The surface this antibody Fv covers is a stretch of loop and the neighbouring helices of its target, a bacterial HTH luxR-type domain-containing protein. Every structure and binding outcome here is computed, and none has been measured.

Target sequence: MKRKRSKRKVVREDRPKLLSRRESQVVELMGKGLSRAEISDRLGVSRKCVSVFIERARAKFHLKTALQLRHLAFRLEENRKMFLQ

Starting antibody: VH: DVQLQESGPSLVKPSQTLSLTCSVTGDSITSDYWSWIRKFPGNRLEYMGYVDTSGGTYYNPSLKSRISITRDTSKNQYYLDLNSVTTEDTATYYCANIQGEYWGQGTLVTVSA VL: DIVLTQSPATLSVTPGNSVSLSCRASQSVLFVVHWYQQKSHESPRLLIKYAFLRDSGIPSRFRGRGRGTRFRLSINSVETEDFGMYFCQQVYDKPYTFGGGTKLEIK

Structure prediction before any mutation:
């Protein structure tokens, strides 16, 4: 039985690519606790676009789930709070 | 293990085209974005541009139409061409992946008559 | 272009002491700042990604903090191999500009 792992190995070996400007904005807002709908409203883009940006950012950090990305985004916000102290 | 190495001339005359090659081993150049960055005398770093996974490019507006970045996927190399150079283009030139995880060793290019 | 201003330009320290290097952006770059070390005759070495994420193999004495326009790199208990140049880079908006650097030297 032939599996598609060789092509997905190229994907899973990809180093994090640079976040786009939009992807960075989405990750920041995730760290502030905004839902996809709230992010959509804030950035003036559709919820489908927000989901695409989330998926791209998740992949660029080599994370398996969007929940893991939200956890990372919360750590980024916590880092900001520590700096302002 | 990913390795990058710059190659090309170390001396270029004013008004000529500076041409450099970055050879990449340990990864396919279609799997990442690849940058050119230069360091001037006095430790100032300038981001010059990149080639993306599809062969698309970005160029720093400061270089206007003087810069071209191309690639050859069969050789796993990408290239810098900088036209109409002046002595102000004297710098150490680096190739790197876009996240800065891997850098070549750098090559000093002097522009002098 | 987003201008990154690093301070101080030179920082003299006795090994074993801790230091903090500053990077200030002319406008918000969110969290999207990388830090590099460059020793004489070497290529830049990535230390920190996205303000606080250490790159693989970077010792825990290197810590990044900050968001928006103000960022710091801390080196706890400086070791002799840490002397050299340190650069910040914003990678939020093109062109991806660098700071002017801080030279860390032995006191």
């Amino acid at each position: 039985m032939k599996r598609k792992r060789s092509k997905r190995k190229v994907v899973r070996e990809d180093r994090p690519k640079l976040l786009s400007r939009r992807e960075s904005q989405v990750v920041e807002l995730m760290g502030k606790g905004l839902s996809r709908a709230e992010i959509s409203d804030r950035l003036g883009v559709s919820r489908k676009c927000v989901s695409v940006f989330i998926e791209r950012a998740r992949a660029k950090f080599h994370l398996k789930t969007a929940l893991q990305l939200r956890h990372l985004a919360f750590r980024l916000e916590e880092n900001r709070k520590m700096f302002l102290q | 293990d990913v390795q990058l190495q710059e190659s090309g001339p170390s001396l270029v005359k004013p008004s000529q085209t500076l041409s450099l090659t970055c050879s990449v081993t340990g990864d396919s150049i279609t799997s990442d974005y690849w940058s050119w960055i230069r360091k001037f005398p006095g430790n100032r770093l300038e981001y010059m541009g990149y080639v993306d996974t599809s062969g698309g490019t970005y160029y720093n507006p400061s270089l206007k139409s003087r810069i071209s970045i191309t690639r050859d996927t069969s050789k796993n190399q990408y290239y810098l061409d900088l036209n109409s150079v002046t002595t102000e283009d004297t710098a150490t030139y680096y190739c790197a992946n876009i996240q800065g995880e891997y850098w070549g060793q750098g090559t000093l290019v002097t522009v002098s008559a | 272009d987003i201008v990154l201003t690093q301070s101080p330009a030179t920082l003299s320290v006795t090994p074993g002491n801790s230091v903090s290097l500053s990077c200030r952006a002319s406008q918000s770059v969110l969290f999207v700042v990388h830090w590099y070390q460059q020793k004489s005759h070497e290529s830049p070495r990535l230390l920190i990604k996205y303000a606080f994420l250490r790159d693989s193999g970077i010792p825990s004495r290197f810590r990044g903090r900050g968001r928006g326009t103000r960022f710091r790199l801390s080196i706890n208990s400086v070791e002799t191999e840490d002397f050299g140049m340190y650069f910040c880079q914003q990678v939020y908006d093109k062109p991806y500009t660098f700071g002017g650097g801080t030279k860390l030297e032995i006191k």

Heavy and light chain residues carry the prefixes H: and L:, target residues have no prefix, and numbering is sequential along each chain. Each round mutates the parent sequence, the best design so far, and is judged against it.

Problem 1. Do H:Y102N and L:D93S reduce the binder's predicted affinity for the target?

Solution. Yes, sharply. In the parent sequence, H:Y102 in CDR-H3 has no steady target contact and L:D93 in CDR-L3 only grazes R21. The variant cannot be placed with confidence, a loss these sparse contacts do not explain.

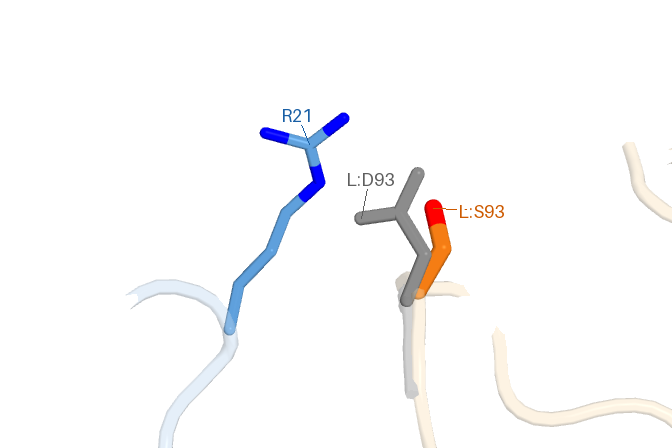
L:D93S beside R21, overlaid on the parent's pose, with the old side chain gray, the new one orange and target residues blue. Dashes in these pictures mark polar contacts in a single prediction; only those that persist from model to model count as bonds in the text.

Problem 2. What is the predicted effect of L:Y92H and L:D93R on binding?

Solution. Strongly negative. L:Y92 in CDR-L3 lies against R21 and S24 and hydrogen-bonds to Q25, whereas the variant has no reliable pose. Histidine may fall short of those contacts, or the new arginine may repel R21.

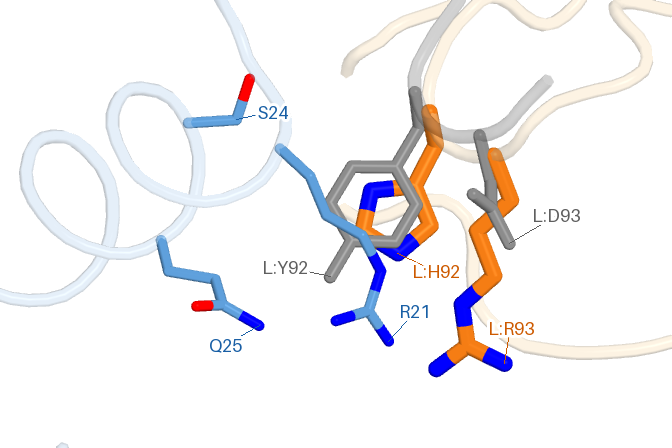
L:Y92H and L:D93R with R21, S24 and Q25, overlaid on the parent's pose.

Problem 3. Characterise the predicted binding outcome of H:Y33F and H:Y102F.

Solution. Essentially unchanged binding, so the parent sequence stays. Position H:33 in CDR-H1 has no steady contact before or after, and H:F102 merely brushes R15. Neither tyrosine hydroxyl appears to be needed.

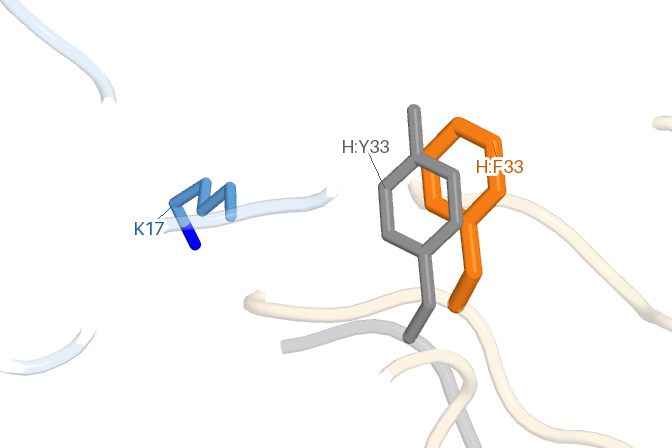
H:Y33F with K17.

Problem 4. Do H:Y33H and L:V32H reduce predicted affinity?

Solution. No, they raise it, and both enter the parent sequence. Unlike the tyrosine, H:H33 hydrogen-bonds to the R15 backbone and packs against P16 and K17. In CDR-L1, L:V32 only grazed S24, while L:H32 hydrogen-bonds to it and rests on L19. Compact polar rings seem to suit both sites, though the pose also shifts and neither mutation is isolated.

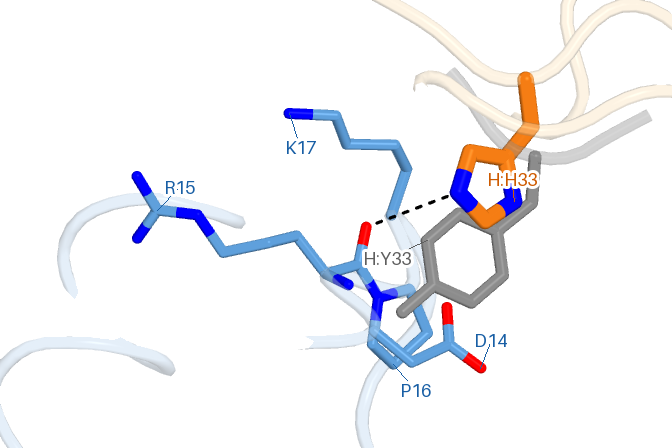
H:Y33H with D14, R15, P16 and K17.

Problem 5. What effect are H:S54N and L:V91M predicted to have on binding?

Solution. A very negative one. H:S54 in CDR-H2 scarcely reaches R12, and L:V91 in CDR-L3 packs against L18. No dependable pose emerges after the change. The longer methionine may crowd L18, but asparagine could also be responsible.

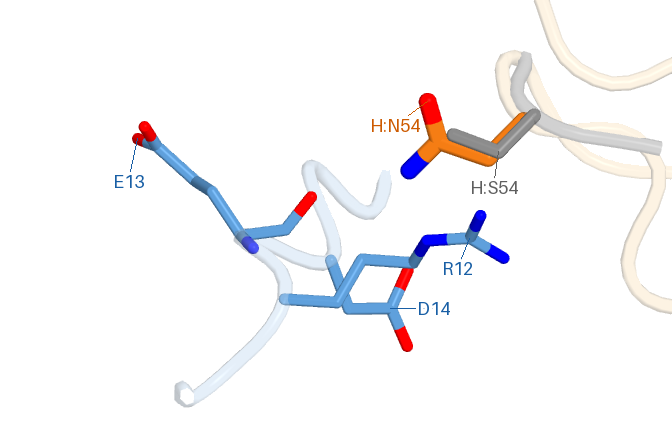
H:S54N with R12, E13 and D14, overlaid on the parent's pose.

Problem 6. Characterise the predicted outcome of H:Q99G and L:H32A.

Solution. Impaired binding. H:Q99 in CDR-H3 hydrogen-bonds to the K17 backbone and packs against L18, while glycine only skims L18. Alanine loses the hold of L:H32 on L19 and S24. The pose shifts, probably because these short replacements no longer anchor it.

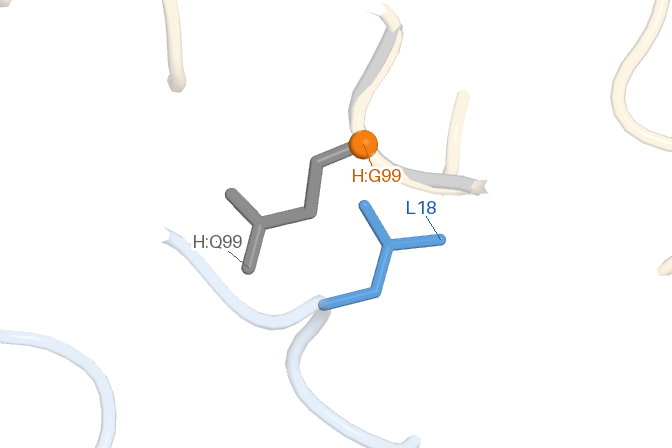
H:Q99G with L18, the old binder overlaid on the new pose.

Problem 7. Do H:D52S and H:S54L lower the expected affinity?

Solution. No, they raise it, and both are carried forward. H:D52 in CDR-H2 puts a negative charge near D14, and serine replaces that likely repulsion with a hydrogen bond. H:L54 packs against R12, which H:S54 only grazed, and against D14, to which its backbone also hydrogen-bonds. Elsewhere, L:D93 gains a salt bridge with R21.

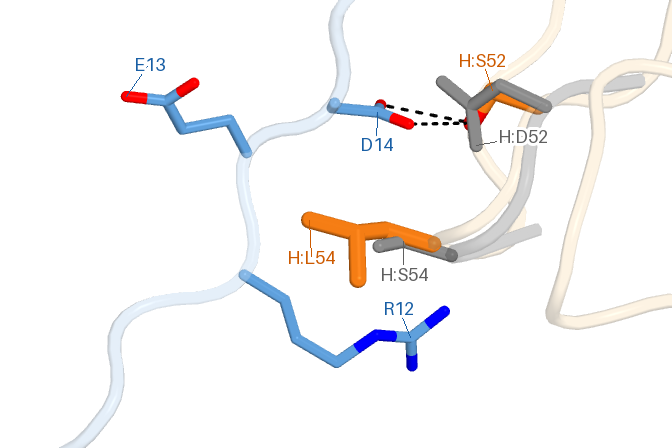
H:S54L and H:D52S with R12, E13 and D14.

Problem 8. What is the predicted effect of L:L30S and L:A51V on binding?

Solution. Positive, and both join the parent sequence. L:L30 in CDR-L1 brushes S24, and serine brushes S24 and E28. In CDR-L2, valine just reaches N79, where alanine had no steady contact. Such light touches explain little, though framework residue L:R67 gains packing and a hydrogen bond with L76, suggesting an indirect benefit.

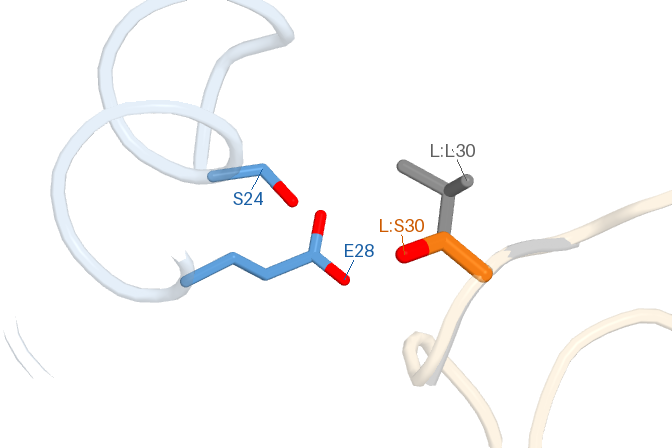
L:L30S with S24 and E28.

Problem 9. Characterise the predicted binding outcome of H:H33I and L:L53N.

Solution. Impaired binding. H:H33 now packs against D14 and P16, and isoleucine trades D14 for K17. L:L53 in CDR-L2 sits on F61 and L72, which asparagine hardly reaches. A small polar group is probably a poor match for that hydrophobic patch.

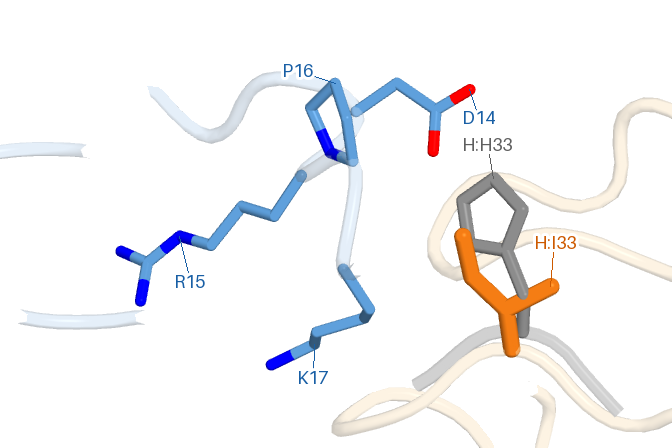
H:H33I with D14, R15, P16 and K17.

Problem 10. Do L:F31G and L:Y96F reduce predicted affinity?

Solution. Yes, greatly. L:F31 in CDR-L1 nestles among L19, S24, V27, E28 and L76, and glycine keeps none of these contacts. L:R67 also loses its salt bridge with E28. Position L:96 in CDR-L3 packs against L18 with either ring, so the vacated L:31 site is the likelier cause.

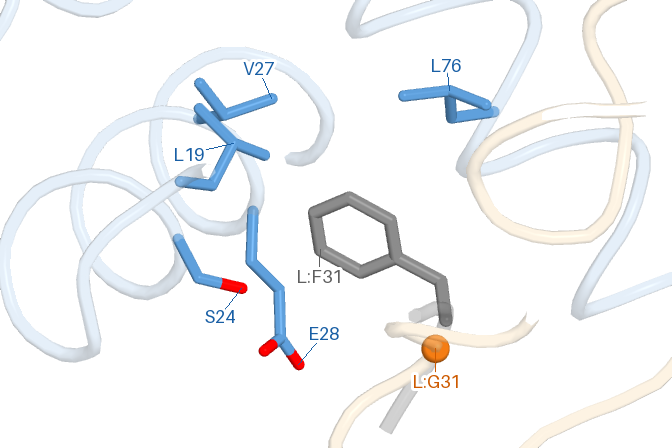
L:F31G with L19, S24, V27, E28 and L76.

Problem 11. What is the predicted effect of H:H33L and L:Y50V on binding?

Solution. Strongly negative. L:Y50 in CDR-L2 hydrogen-bonds to the L19 backbone and packs against L19 and F61. Valine, short and without a hydroxyl, only grazes F61 and L76. Leucine at H:33 keeps P16 but loses D14, so both mutations may contribute.

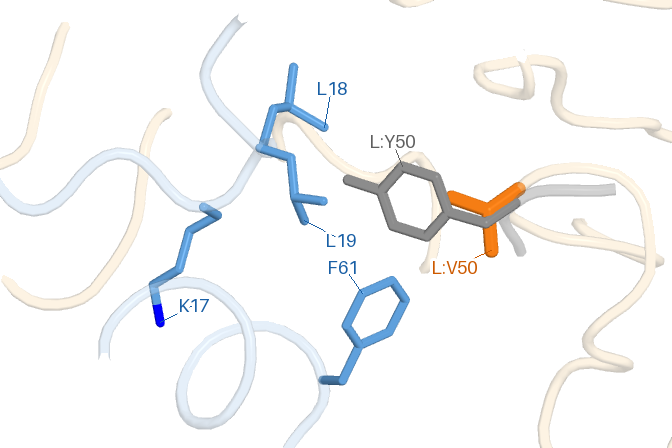
L:Y50V with K17, L18, L19 and F61.

Problem 12. Characterise the predicted outcome of H:S31K and L:F31L.

Solution. Severely impaired binding. Position H:31 in CDR-H1 keeps its backbone hydrogen bond to K17, although lysine brings a like charge. L:L31 retains L19 and S24 but gives up V27, E28 and L76. Hydrophobicity alone seems insufficient here without the breadth of a ring.

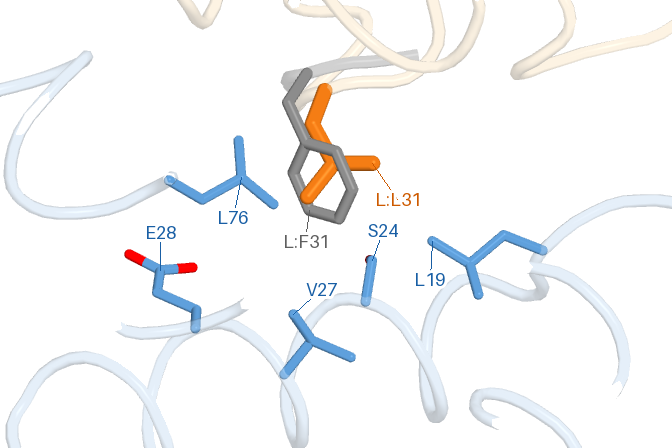
L:F31L with L19, S24, V27, E28 and L76.

Problem 13. Do H:G56H and L:Y50I reduce the expected affinity?

Solution. Yes, they reduce it. In CDR-H2, H:H56 hydrogen-bonds to D14, which glycine only brushed. Isoleucine keeps the tyrosine's packing against F61 but loses L19 and its backbone hydrogen bond, and CDR-L3 contacts with R21 lapse. These losses apparently outweigh the new bond.

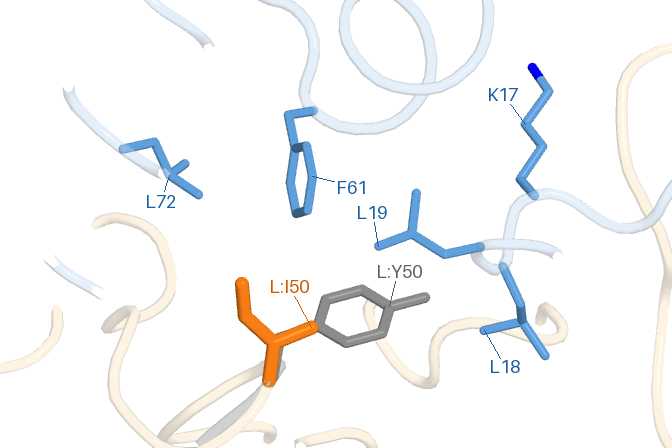
L:Y50I with K17, L18, L19, F61 and L72.

Problem 14. What is the predicted effect of L:F52L and L:V91T on binding?

Solution. Neutral, so neither is kept. Leucine preserves the packing of L:F52 in CDR-L2 against R75 and L76 and adds N79. Threonine meets L18 as valine does, probably because the two are so alike in shape.

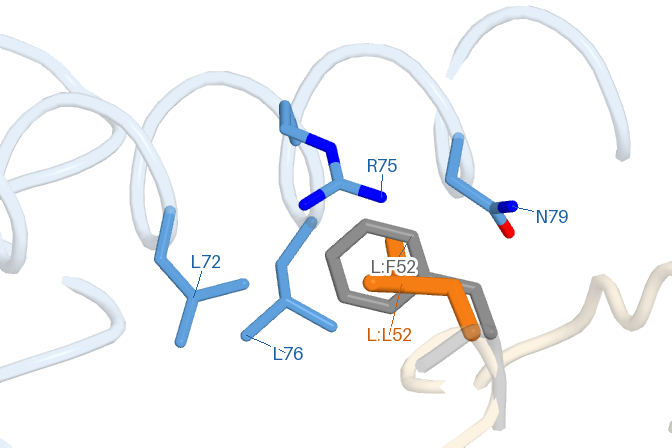
L:F52L with L72, R75, L76 and N79.

Problem 15. Characterise the predicted binding outcome of H:L54E and L:H32M.

Solution. Impaired binding. Glutamate loses the packing and backbone hydrogen bond that H:L54 has with D14, plausibly through charge repulsion. Methionine packs against L19 and S24 but lacks the histidine's hydrogen bond to S24. Either loss could matter.

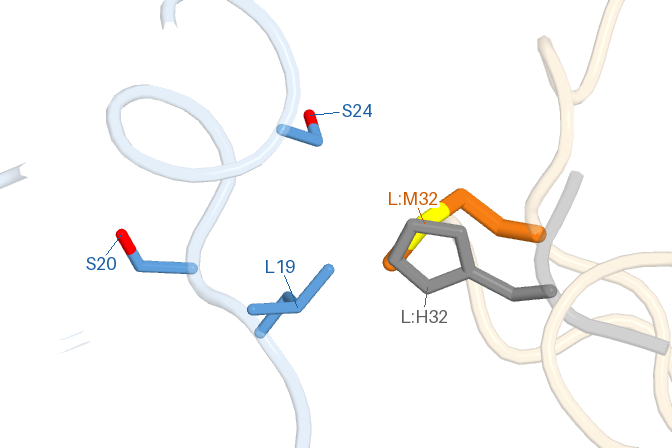
L:H32M with L19, S20 and S24.

Problem 16. Do L:F52H and L:L53H reduce predicted affinity?

Solution. Yes, they reduce it. L:H52 exchanges the phenylalanine's packing against R75 and L76 for a hydrogen bond to N79. L:H53 still meets F61 and L72 but is more polar than leucine. This face of the target seems to prefer nonpolar partners.

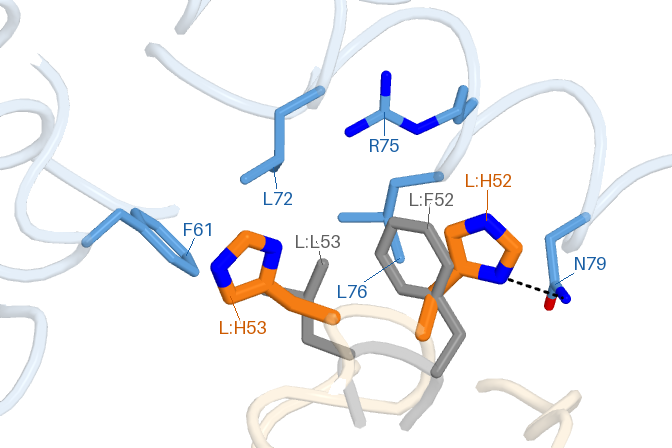
L:F52H and L:L53H with F61, L72, R75, L76 and N79.

Problem 17. What effect are H:T30D and L:Y50V predicted to have on binding?

Solution. A very negative one. Position H:30 in CDR-H1 has no steady contact as either residue. L:V50 packs against F61 but loses the tyrosine's packing and hydrogen bond with L19. Rounds 11 and 13 share that loss, making it the probable cause.

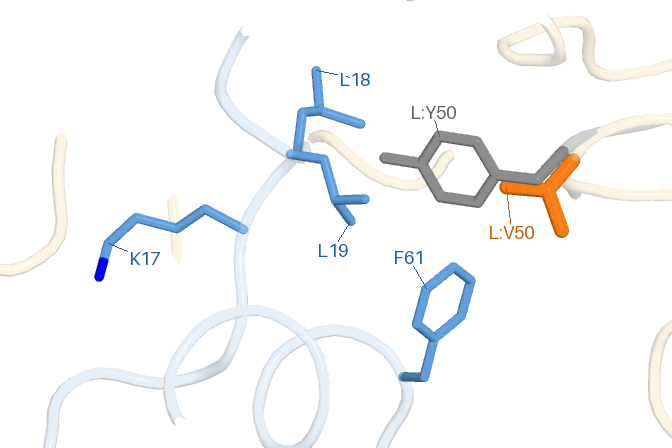
L:Y50V with K17, L18, L19 and F61.

Problem 18. Characterise the predicted outcome of H:H33D and H:I98Y.

Solution. Severely impaired binding. Where histidine packs against D14 and P16, aspartate only brushes P16, and H:L54 loses its backbone hydrogen bond to D14. An acid may be repelled here. H:Y98 in CDR-H3 packs against L18 as isoleucine does, though its bulk could also be costly.

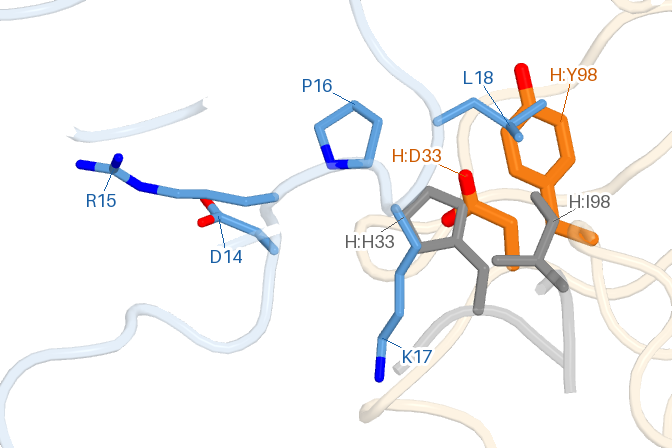
H:I98Y and H:H33D with D14, R15, P16, K17 and L18.

The best design is the parent sequence from round 8, carrying H:Y33H, H:D52S, H:S54L, L:L30S, L:V32H and L:A51V. It has a confidently modelled interface and is predicted to bind far better than the starting antibody.

Final antibody: VH: DVQLQESGPSLVKPSQTLSLTCSVTGDSITSDHWSWIRKFPGNRLEYMGYVSTLGGTYYNPSLKSRISITRDTSKNQYYLDLNSVTTEDTATYYCANIQGEYWGQGTLVTVSA VL: DIVLTQSPATLSVTPGNSVSLSCRASQSVSFHVHWYQQKSHESPRLLIKYVFLRDSGIPSRFRGRGRGTRFRLSINSVETEDFGMYFCQQVYDKPYTFGGGTKLEIK

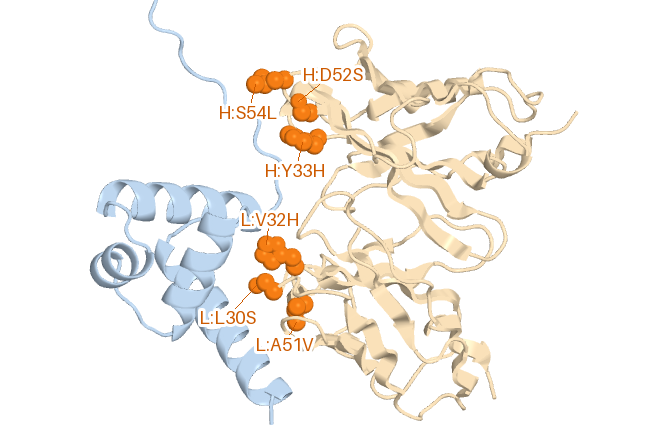
The final complex, with the target pale blue, the binder pale orange and side chains that differ from the start as orange spheres.

Because the mutations come in pairs, preferences at single positions remain inferences. At the core, the predictions favor phenylalanine at L:31 to span L19, V27 and L76, tyrosine at L:50 to reach the L19 backbone, and histidine at L:32 to hydrogen-bond with S24. They favor nonpolar side chains at L:52 and L:53, against L76, F61 and L72.

Along the target's loop, they favor histidine at H:33, serine at H:52 and leucine at H:54 around D14 and P16, with glutamine at H:99 beside K17. L18 is held by H:I98, L:V91 and L:Y96, with threonine tolerated at L:91. L:Y92 and L:D93 engage R21, while the light chain framework meets E28, N79 and F83.

The changes to avoid, according to these predictions, are acids near D14, smaller residues at L:31 or L:50, polar replacements at L:52 and L:53, and loss of the acid facing R21. Larger side chains against L18 also call for caution.